Substitutions in a minibinder against an Actinomycetes ester cyclase

The target is an ester cyclase from Actinomycetes, possibly just one domain of it: MTTIDDVTQLVRDYGRLWDADAPRDLVDRVLAPEVVDHDPQPGQQPGREGLRQVLELYHAVFPDLRLTDDDVLVCADRAVLRWHATGTHEGDQLGIPATHREIRFAGIDIVRIEGGRVVERWGYGNDLQVQQQLS

The starting design is a 71-residue minibinder: MMTREQRIRRLRRQMRDLAEFIAFFREHLATTTDGWERSVAEENLKAAIGLYKEARQDLAEEEAALRREQQ

Predicted starting complex, target first:
């Protein structure tokens, strides 16, 4: 049985996946193999491997990406992660030539947790805010 | 990069999912008696409603832009 403290830490570890310096094996500890991303990048492969590729994409575009978990609010098997992040736009992989600008963005992710791992995620605000700042 | 049509589809899906989250948090609030758990459910409900309204506004803007492009 997963406690609220264990779920809270899992959600903070989920947020840490986005940090450019996150341990490489953290993805395997946090995400279920068949995790569903309800807000995928175009062409994203299913499951944990698809999200691994998205994380690698973001880290290539923002090599200093740093996410701060402003709130983690656990409600049964769902949690809301309210976050903000900073990064320097150094890569072209999101389809915009590197601008070398520091960007700040914020958002909310909702995750569903089962068996001590994230099994579903919904992301709000992160992709749109990045596109708007880099346009 | 997403096209305008892809953004519209994403916003519609997001609104559907957020409506389900709103219902989920309302039910949890209605059945939970612990004060802290109720406070968390209330904050999550406010967040989901806020995201829903934001997505609705964004959708309206994208649909208007699409109509202009088709005229």
């Amino acid at each position: 049985m997963t406690t609220i403290d264990d779920v809270t830490q899992l959600v903070r570890d989920y947020g840490r996946l986005w940090d450019a310096d996150a341990p490489r094996d953290l993805v395997d500890r946090v995400l279920a193999p068949e995790v569903v991303d309800h807000d995928p990048q175009p062409g994203q492969q299913p499951g944990r491997e698809g999200l691994r590729q998205v994380l690698e994409l973001y880290h290539a575009v923002f090599p200093d990406l740093r996410l701060t978990d402003d709130d983690v609010l656990v409600c049964a098997d769902r949690a809301v992660l309210r976050w903000h992040a900073t990064g320097t736009h150094e890569g072209d992989q999101l389809g915009i030539p590197a601008t070398h600008r520091e960007i700040r963005f914020a958002g909310i992710d909702i995750v569903r947790i089962e068996g001590g791992r994230v099994v579903e995620r919904w992301g709000y605000g992160n992709d749109l805010q990045v596109q708007q700042q880099l346009s | 990069m997403m096209t305008r049509e892809q953004r519209i589809r994403r916003l519609r899906r997001q609104m559907r999912d957020l409506a389900e989250f709103i219902a989920f948090f309302r039910e949890h609030l209605a059945t939970t008696t612990d004060g802290w758990e109720r406070s968390v459910a209330e904050e999550n409900l406010k967040a989901a409603i806020g995201l829903y309204k934001e997505a609705r506004q964004d959708l309206a803007e994208e649909e208007a832009a699409l109509r202009r492009e088709q005229q």

Two binder helices lie against the target's strands and neighboring loops. On the first, Arg10, Arg13 and Gln14 meet target Asp39, while Leu18, Phe21 and Phe25 rest on target Tyr124, Trp122 and Val80, respectively. On the second, Val40 and Asn44 touch target Leu73, and Leu51 covers target Ile108 and Tyr124. Every structure and every verdict on binding here comes from calculation, not experiment. All substitutions are in the binder.

The first mutant has methionine in place of Arg7, which grazes target Gln131, and arginine in place of Gln14, which hydrogen-bonds to target Asp39 and the Gly123 backbone. It is a better predicted binder and becomes the running best. Met7 rests on target Leu128, and Arg14 forms salt bridges with target Asp39 and Asp127, though binder Arg13 loses its bridge to Asp39. A positive charge between acidic residues plausibly helps, but Met7 may contribute too.

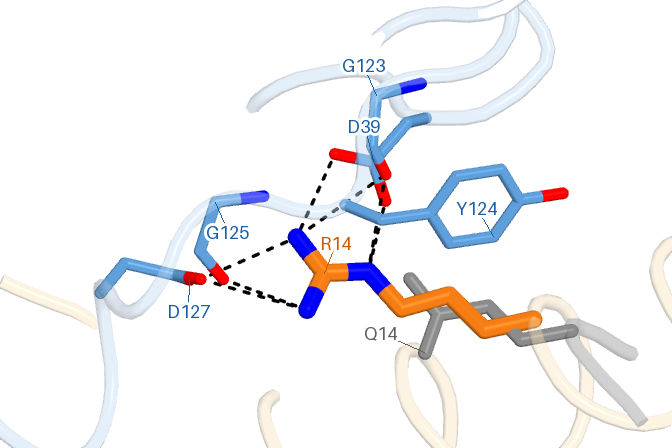
Arginine in place of Gln14 near target Asp39, Tyr124 and Asp127, with the old side chain gray, the new one orange and target residues blue. Here and below, any dashes link polar atoms that lie close in one sampled model; the description keeps to bonds found in a majority of the models.

Next come glutamate in place of Phe24, which lies against target Arg78, and glutamine in place of Asp58, which touches target Leu128. The modelled interface improves, and both are kept. Glu24 makes a salt bridge with Arg78, while Gln58 stays on Leu128. Charge pairing is a likely benefit, although the pose also shifts, bringing binder Asp17 into a hydrogen bond with target Tyr124.

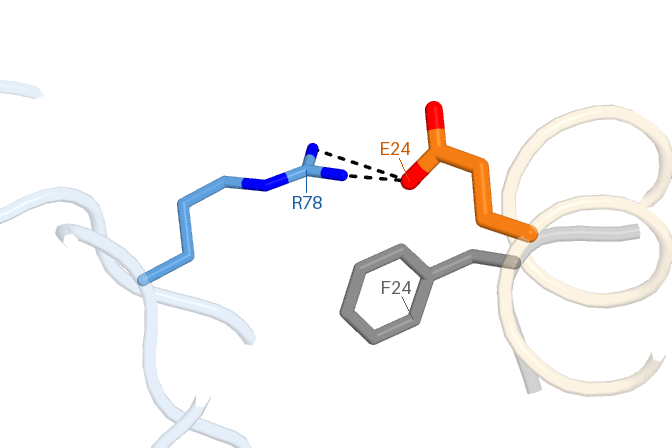
Glutamate in place of Phe24 beside target Arg78, with the old binder overlaid on the new pose.

Threonine in place of Arg10 is paired with leucine in place of Phe25. Arg10 bonds to the side chain and backbone of target Asp39, and Phe25 touches target Val80. The predicted loss is large, and the running best stands. No reliable placement emerges. Threonine is short and uncharged, so it cannot replace the salt bridge, and leucine may also cover Val80 less well.

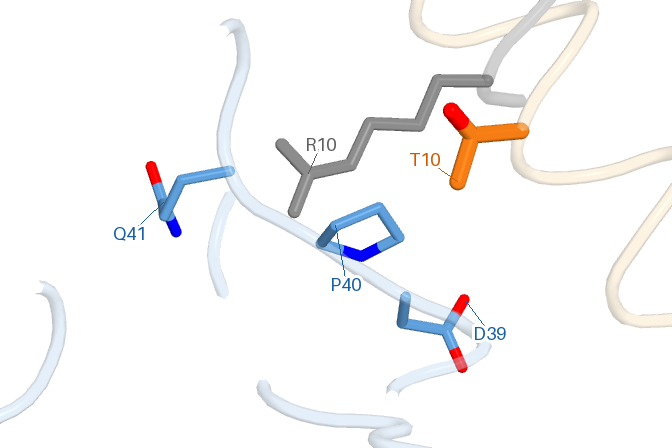
Threonine in place of Arg10 near target Asp39, Pro40 and Gln41.

The next mutant has alanine in place of Glu37, which leans on target Leu73, and glycine in place of Ala47, which touches target Ile108. It is a far poorer predicted binder and is dropped. In a different pose, Ala37 has no lasting contact and Gly47 only brushes Leu73. Both substitutions remove packing surface, and glycine may loosen the helix.

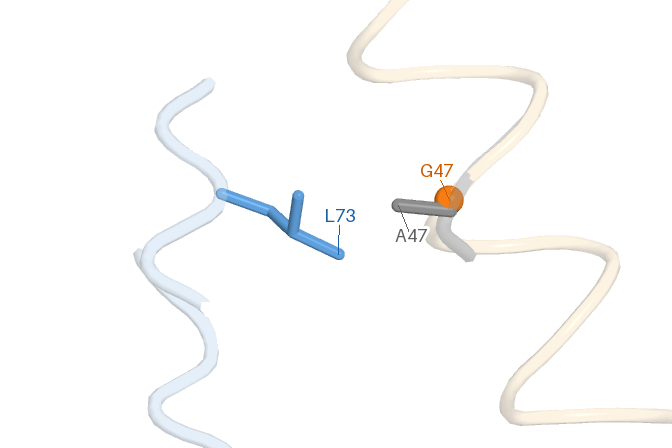
Glycine in place of Ala47 with target Leu73, the old binder overlaid on the new pose.

Leucine in place of Asn44, which sits on target Val80, comes with glycine in place of Gln57, which sits on target Leu128. The modelled interface deteriorates, so neither is kept. Leu44 reaches target Leu73, Cys75 and Val80, but Gly57 loses Leu128, and the shifted pose breaks the bond from binder Asp17 to target Tyr124. These losses may outweigh the added hydrophobic contact.

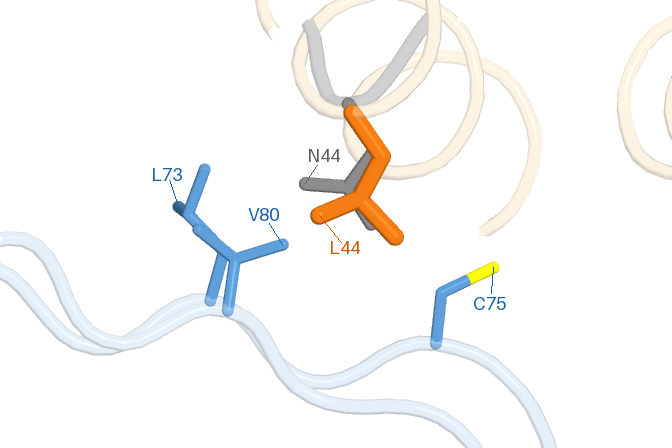
Leucine in place of Asn44 among target Leu73, Cys75 and Val80, with the old binder overlaid on the new pose.

Another mutant carries glutamate in place of Leu18, which packs against target Tyr124, and glycine in place of Glu43, which skims target Arg82. The pair is predicted to be highly damaging and is set aside. The binder sits differently, with Glu18 against target Ile108 and Gly43 out of steady contact. A carboxylate probably suits this hydrophobic surface poorly, and glycine could again weaken the helix.

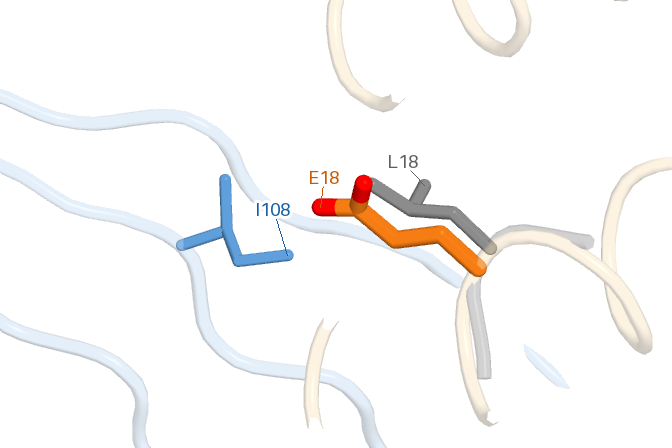
Glutamate in place of Leu18 near target Ile108, with the old binder overlaid on the new pose.

Glutamate in place of Arg10, the partner of target Asp39, is combined with methionine in place of Leu51, which nestles against target Gly107, Ile108 and Tyr124 through Asn126. A large predicted loss leaves the running best unchanged. The model finds no dependable pose. Glu10 would face Asp39 with a like charge, which may be explanation enough, so methionine cannot be judged separately.

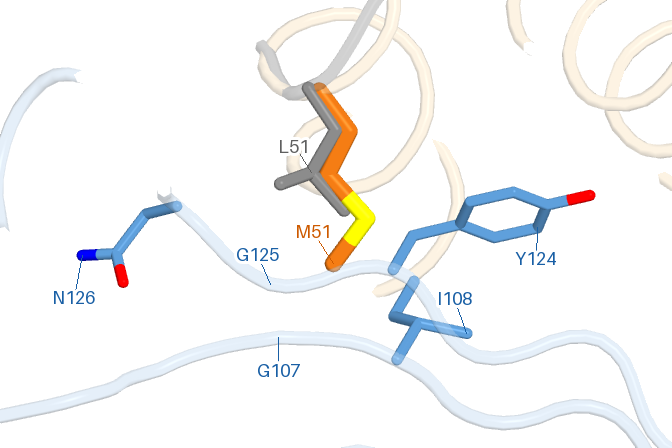
Methionine in place of Leu51 near target Ile108, Tyr124 and Asn126, with the mutant overlaid on the earlier pose.

Next are glutamate in place of Arg14, which bridges target Asp39 and Asp127, and glutamate in place of Asp17, which touches target Trp122 and bonds to Tyr124. This is a much poorer predicted binder and is discarded. Its position on the target is unresolved. Reversing the charge at 14 probably turns attraction into repulsion, while lengthening residue 17 may disturb its hydrogen bond.

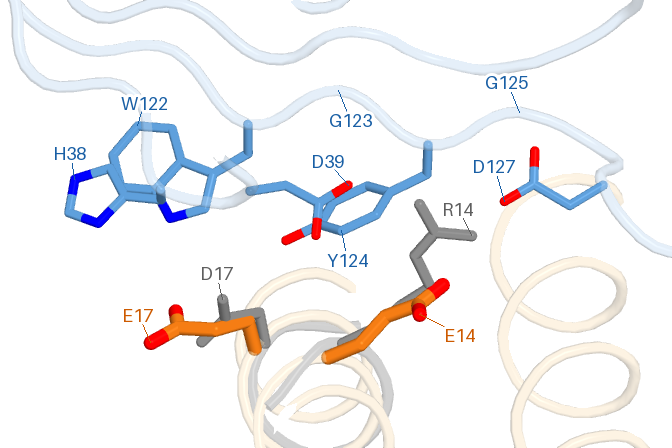
Glutamates in place of Arg14 and Asp17 near target Asp39, Trp122, Tyr124 and Asp127, with the mutant overlaid on the earlier pose.

Asparagine in place of Arg10, which holds target Asp39, accompanies tryptophan in place of Ala48, which lightly touches target Ile108. The modelled interface deteriorates sharply, and neither goes forward. No convincing complex forms. Asparagine lacks arginine's reach and charge, and the bulky indole may not fit against the target's strands.

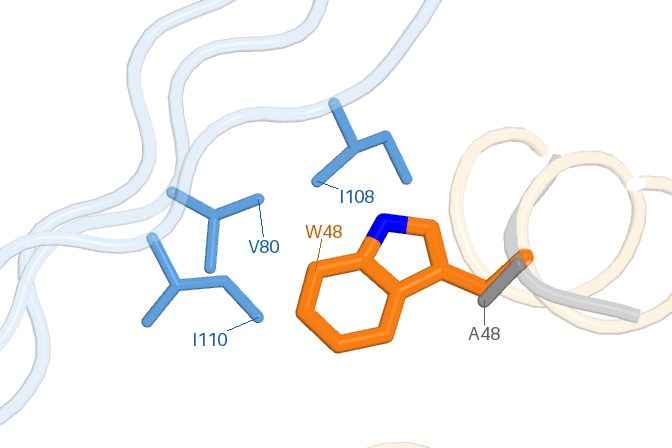
Tryptophan in place of Ala48 near target Val80, Ile108 and Ile110, with the mutant overlaid on the earlier pose.

The following mutant has tyrosine in place of Arg14, between target Asp39 and Asp127, and tyrosine in place of Phe21, which rests on target Ile110. These are predicted to be very damaging and are not retained. The pose is again uncertain. Tyr14 cannot form salt bridges, and Tyr21 may push a hydroxyl into a nonpolar patch.

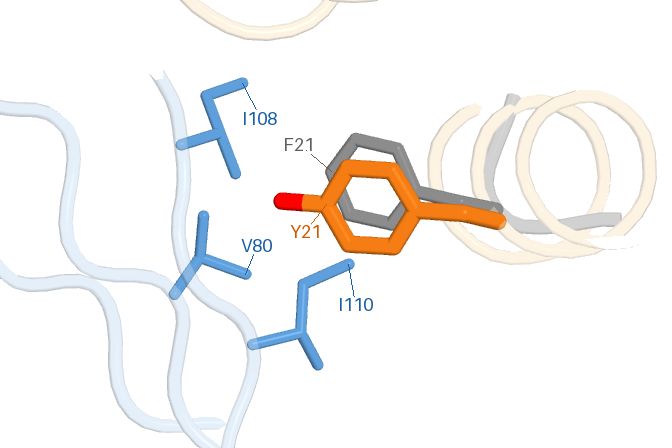
Tyrosine in place of Phe21 near target Val80, Ile108 and Ile110, with the mutant overlaid on the earlier pose.

Isoleucine in place of Glu61 comes with threonine in place of Glu62. Neither glutamate touches the target consistently. The result is a predicted gain and a new running best. Ile61 just reaches target Leu128, while Thr62 stays clear. So little contact hardly explains the gain, though removing negative charge near an acidic target might help.

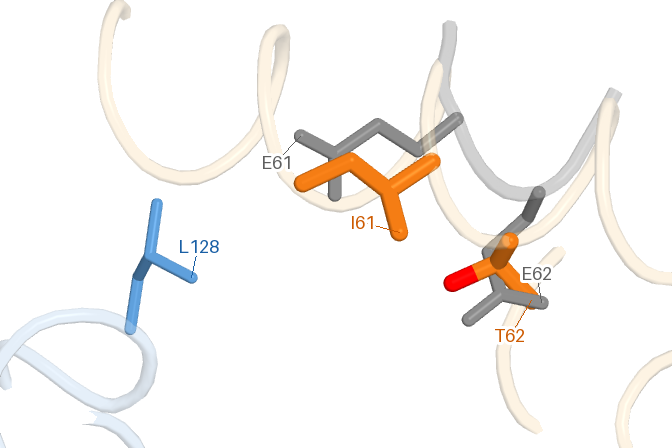
Isoleucine and threonine in place of Glu61 and Glu62, with target Leu128.

Then come glutamate in place of Arg9, which has no stable contact, and aspartate in place of Glu54, which bonds to the backbone of target Asp127 and Leu128. The pair is predicted to be advantageous and joins the running best. Glu9 remains out of contact, while Asp54 keeps those bonds and adds one to the backbone of target Gln129. The shorter carboxylate may better cap the start of this target helix. Binder Ile61 also settles onto Leu128.

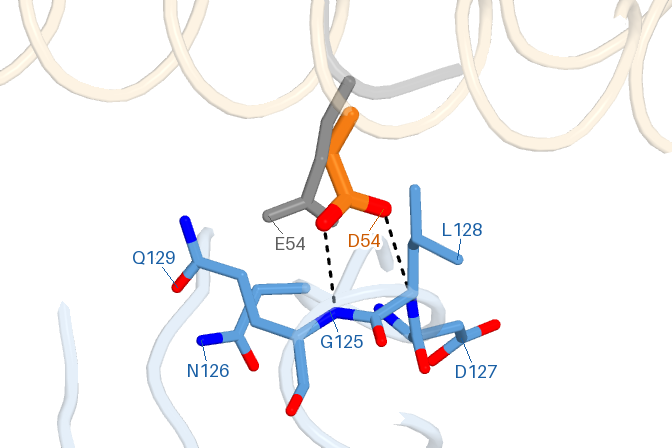
Aspartate in place of Glu54 beside target Asn126, Asp127, Leu128 and Gln129.

Asparagine in place of Arg10, still paired with target Asp39, is now tried with aspartate in place of Glu43, which lies against target Arg82. The mutant is a far poorer predicted binder and is left behind. It has no trustworthy pose, like every mutant lacking Arg10. That pattern suggests the salt bridge matters, though Arg10 is never changed alone.

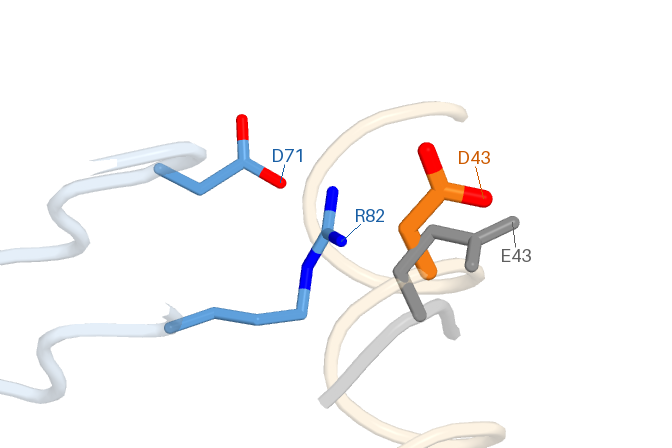
Aspartate in place of Glu43 near target Asp71 and Arg82.

Alanine in place of Leu18, on target Tyr124, is coupled with threonine in place of Ala41, which grazes target Leu73. The predicted loss is large, and both are dropped. Ala18 still touches Tyr124 and bonds to it through the backbone, and Thr41 brushes target Cys75. In the shifted pose, however, binder Phe21 leaves Tyr124 and Phe25 leaves target Val80. Leucine's hydrophobic bulk may help seat this helix.

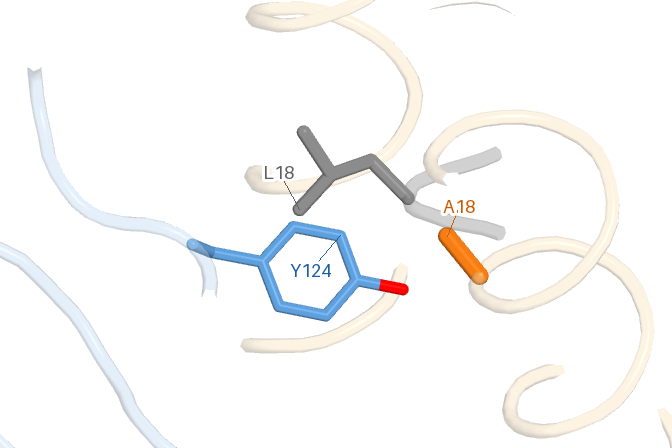
Alanine in place of Leu18 beside target Tyr124.

Serine in place of Asp17, which bonds to target Tyr124, comes with lysine in place of Glu43, next to target Arg82. The modelled interface deteriorates greatly, so the running best stays. Ser17 preserves the hydrogen bond, but Lys43 moves to target Leu73, and the pose shifts, pulling binder Phe21 off Tyr124 and Phe25 off target Val80. Repulsion between Lys43 and Arg82 could be responsible.

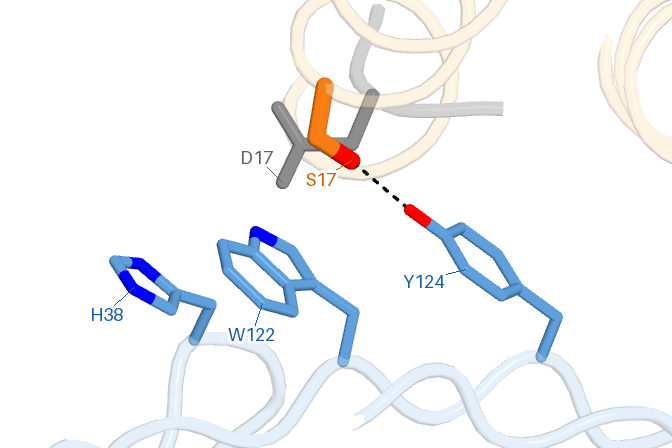
Serine in place of Asp17 near target His38, Trp122 and Tyr124.

Aspartate in place of Arg14, which pairs with target Asp39 and Asp127, is tried with tyrosine in place of Trp36, which covers target Leu73. The combination is predicted to be severely damaging and is not adopted. The pose shifts, Asp14 sits close to the like-charged Asp39, and Tyr36 loses Leu73. As with glutamate and tyrosine at 14, the missing positive charge is a likely cause, here compounded by repulsion and lost packing.

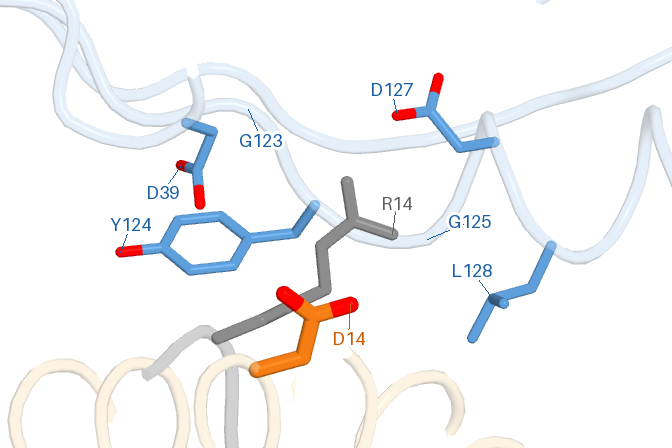
Aspartate in place of Arg14 near target Asp39, Tyr124 and Asp127.

The overall best carries Met7, Glu9, Arg14, Glu24, Asp54, Gln58, Ile61 and Thr62, and is a far better predicted binder than the start, with a confidently modelled interface: MMTREQMIERLRRRMRDLAEFIAEFREHLATTTDGWERSVAEENLKAAIGLYKDARQQLAITEAALRREQQ

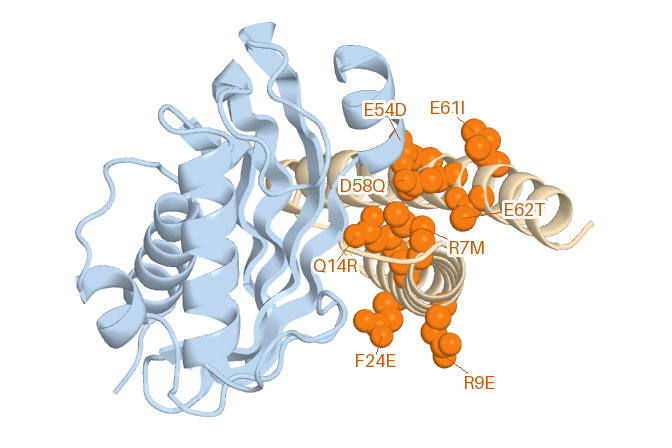
The final complex, with the target pale blue, the binder pale orange and side chains that differ from the start as orange spheres.

Because substitutions come in pairs, each position's role remains an inference. The predictions favor arginines at binder positions 10 and 14, facing target Asp39 and, for Arg14, Asp127 too. They favor a hydrophobic center, with Leu18, Phe21, Phe25 and Leu51 covering target Tyr124, Trp122, Ile110, Val80 and Ile108. Around it, they favor Asp17 bonding to target Tyr124, glutamates at 24 and 43 beside target Arg78 and Arg82, Asp54 against the backbone of target Asp127 through Gln129, and side chains that cover target Leu73 and Leu128. They argue against acidic residues facing Asp39, replacing either arginine with a neutral residue, shrinking or charging position 18, lysine beside Arg82, and glycine along the second helix's contact face.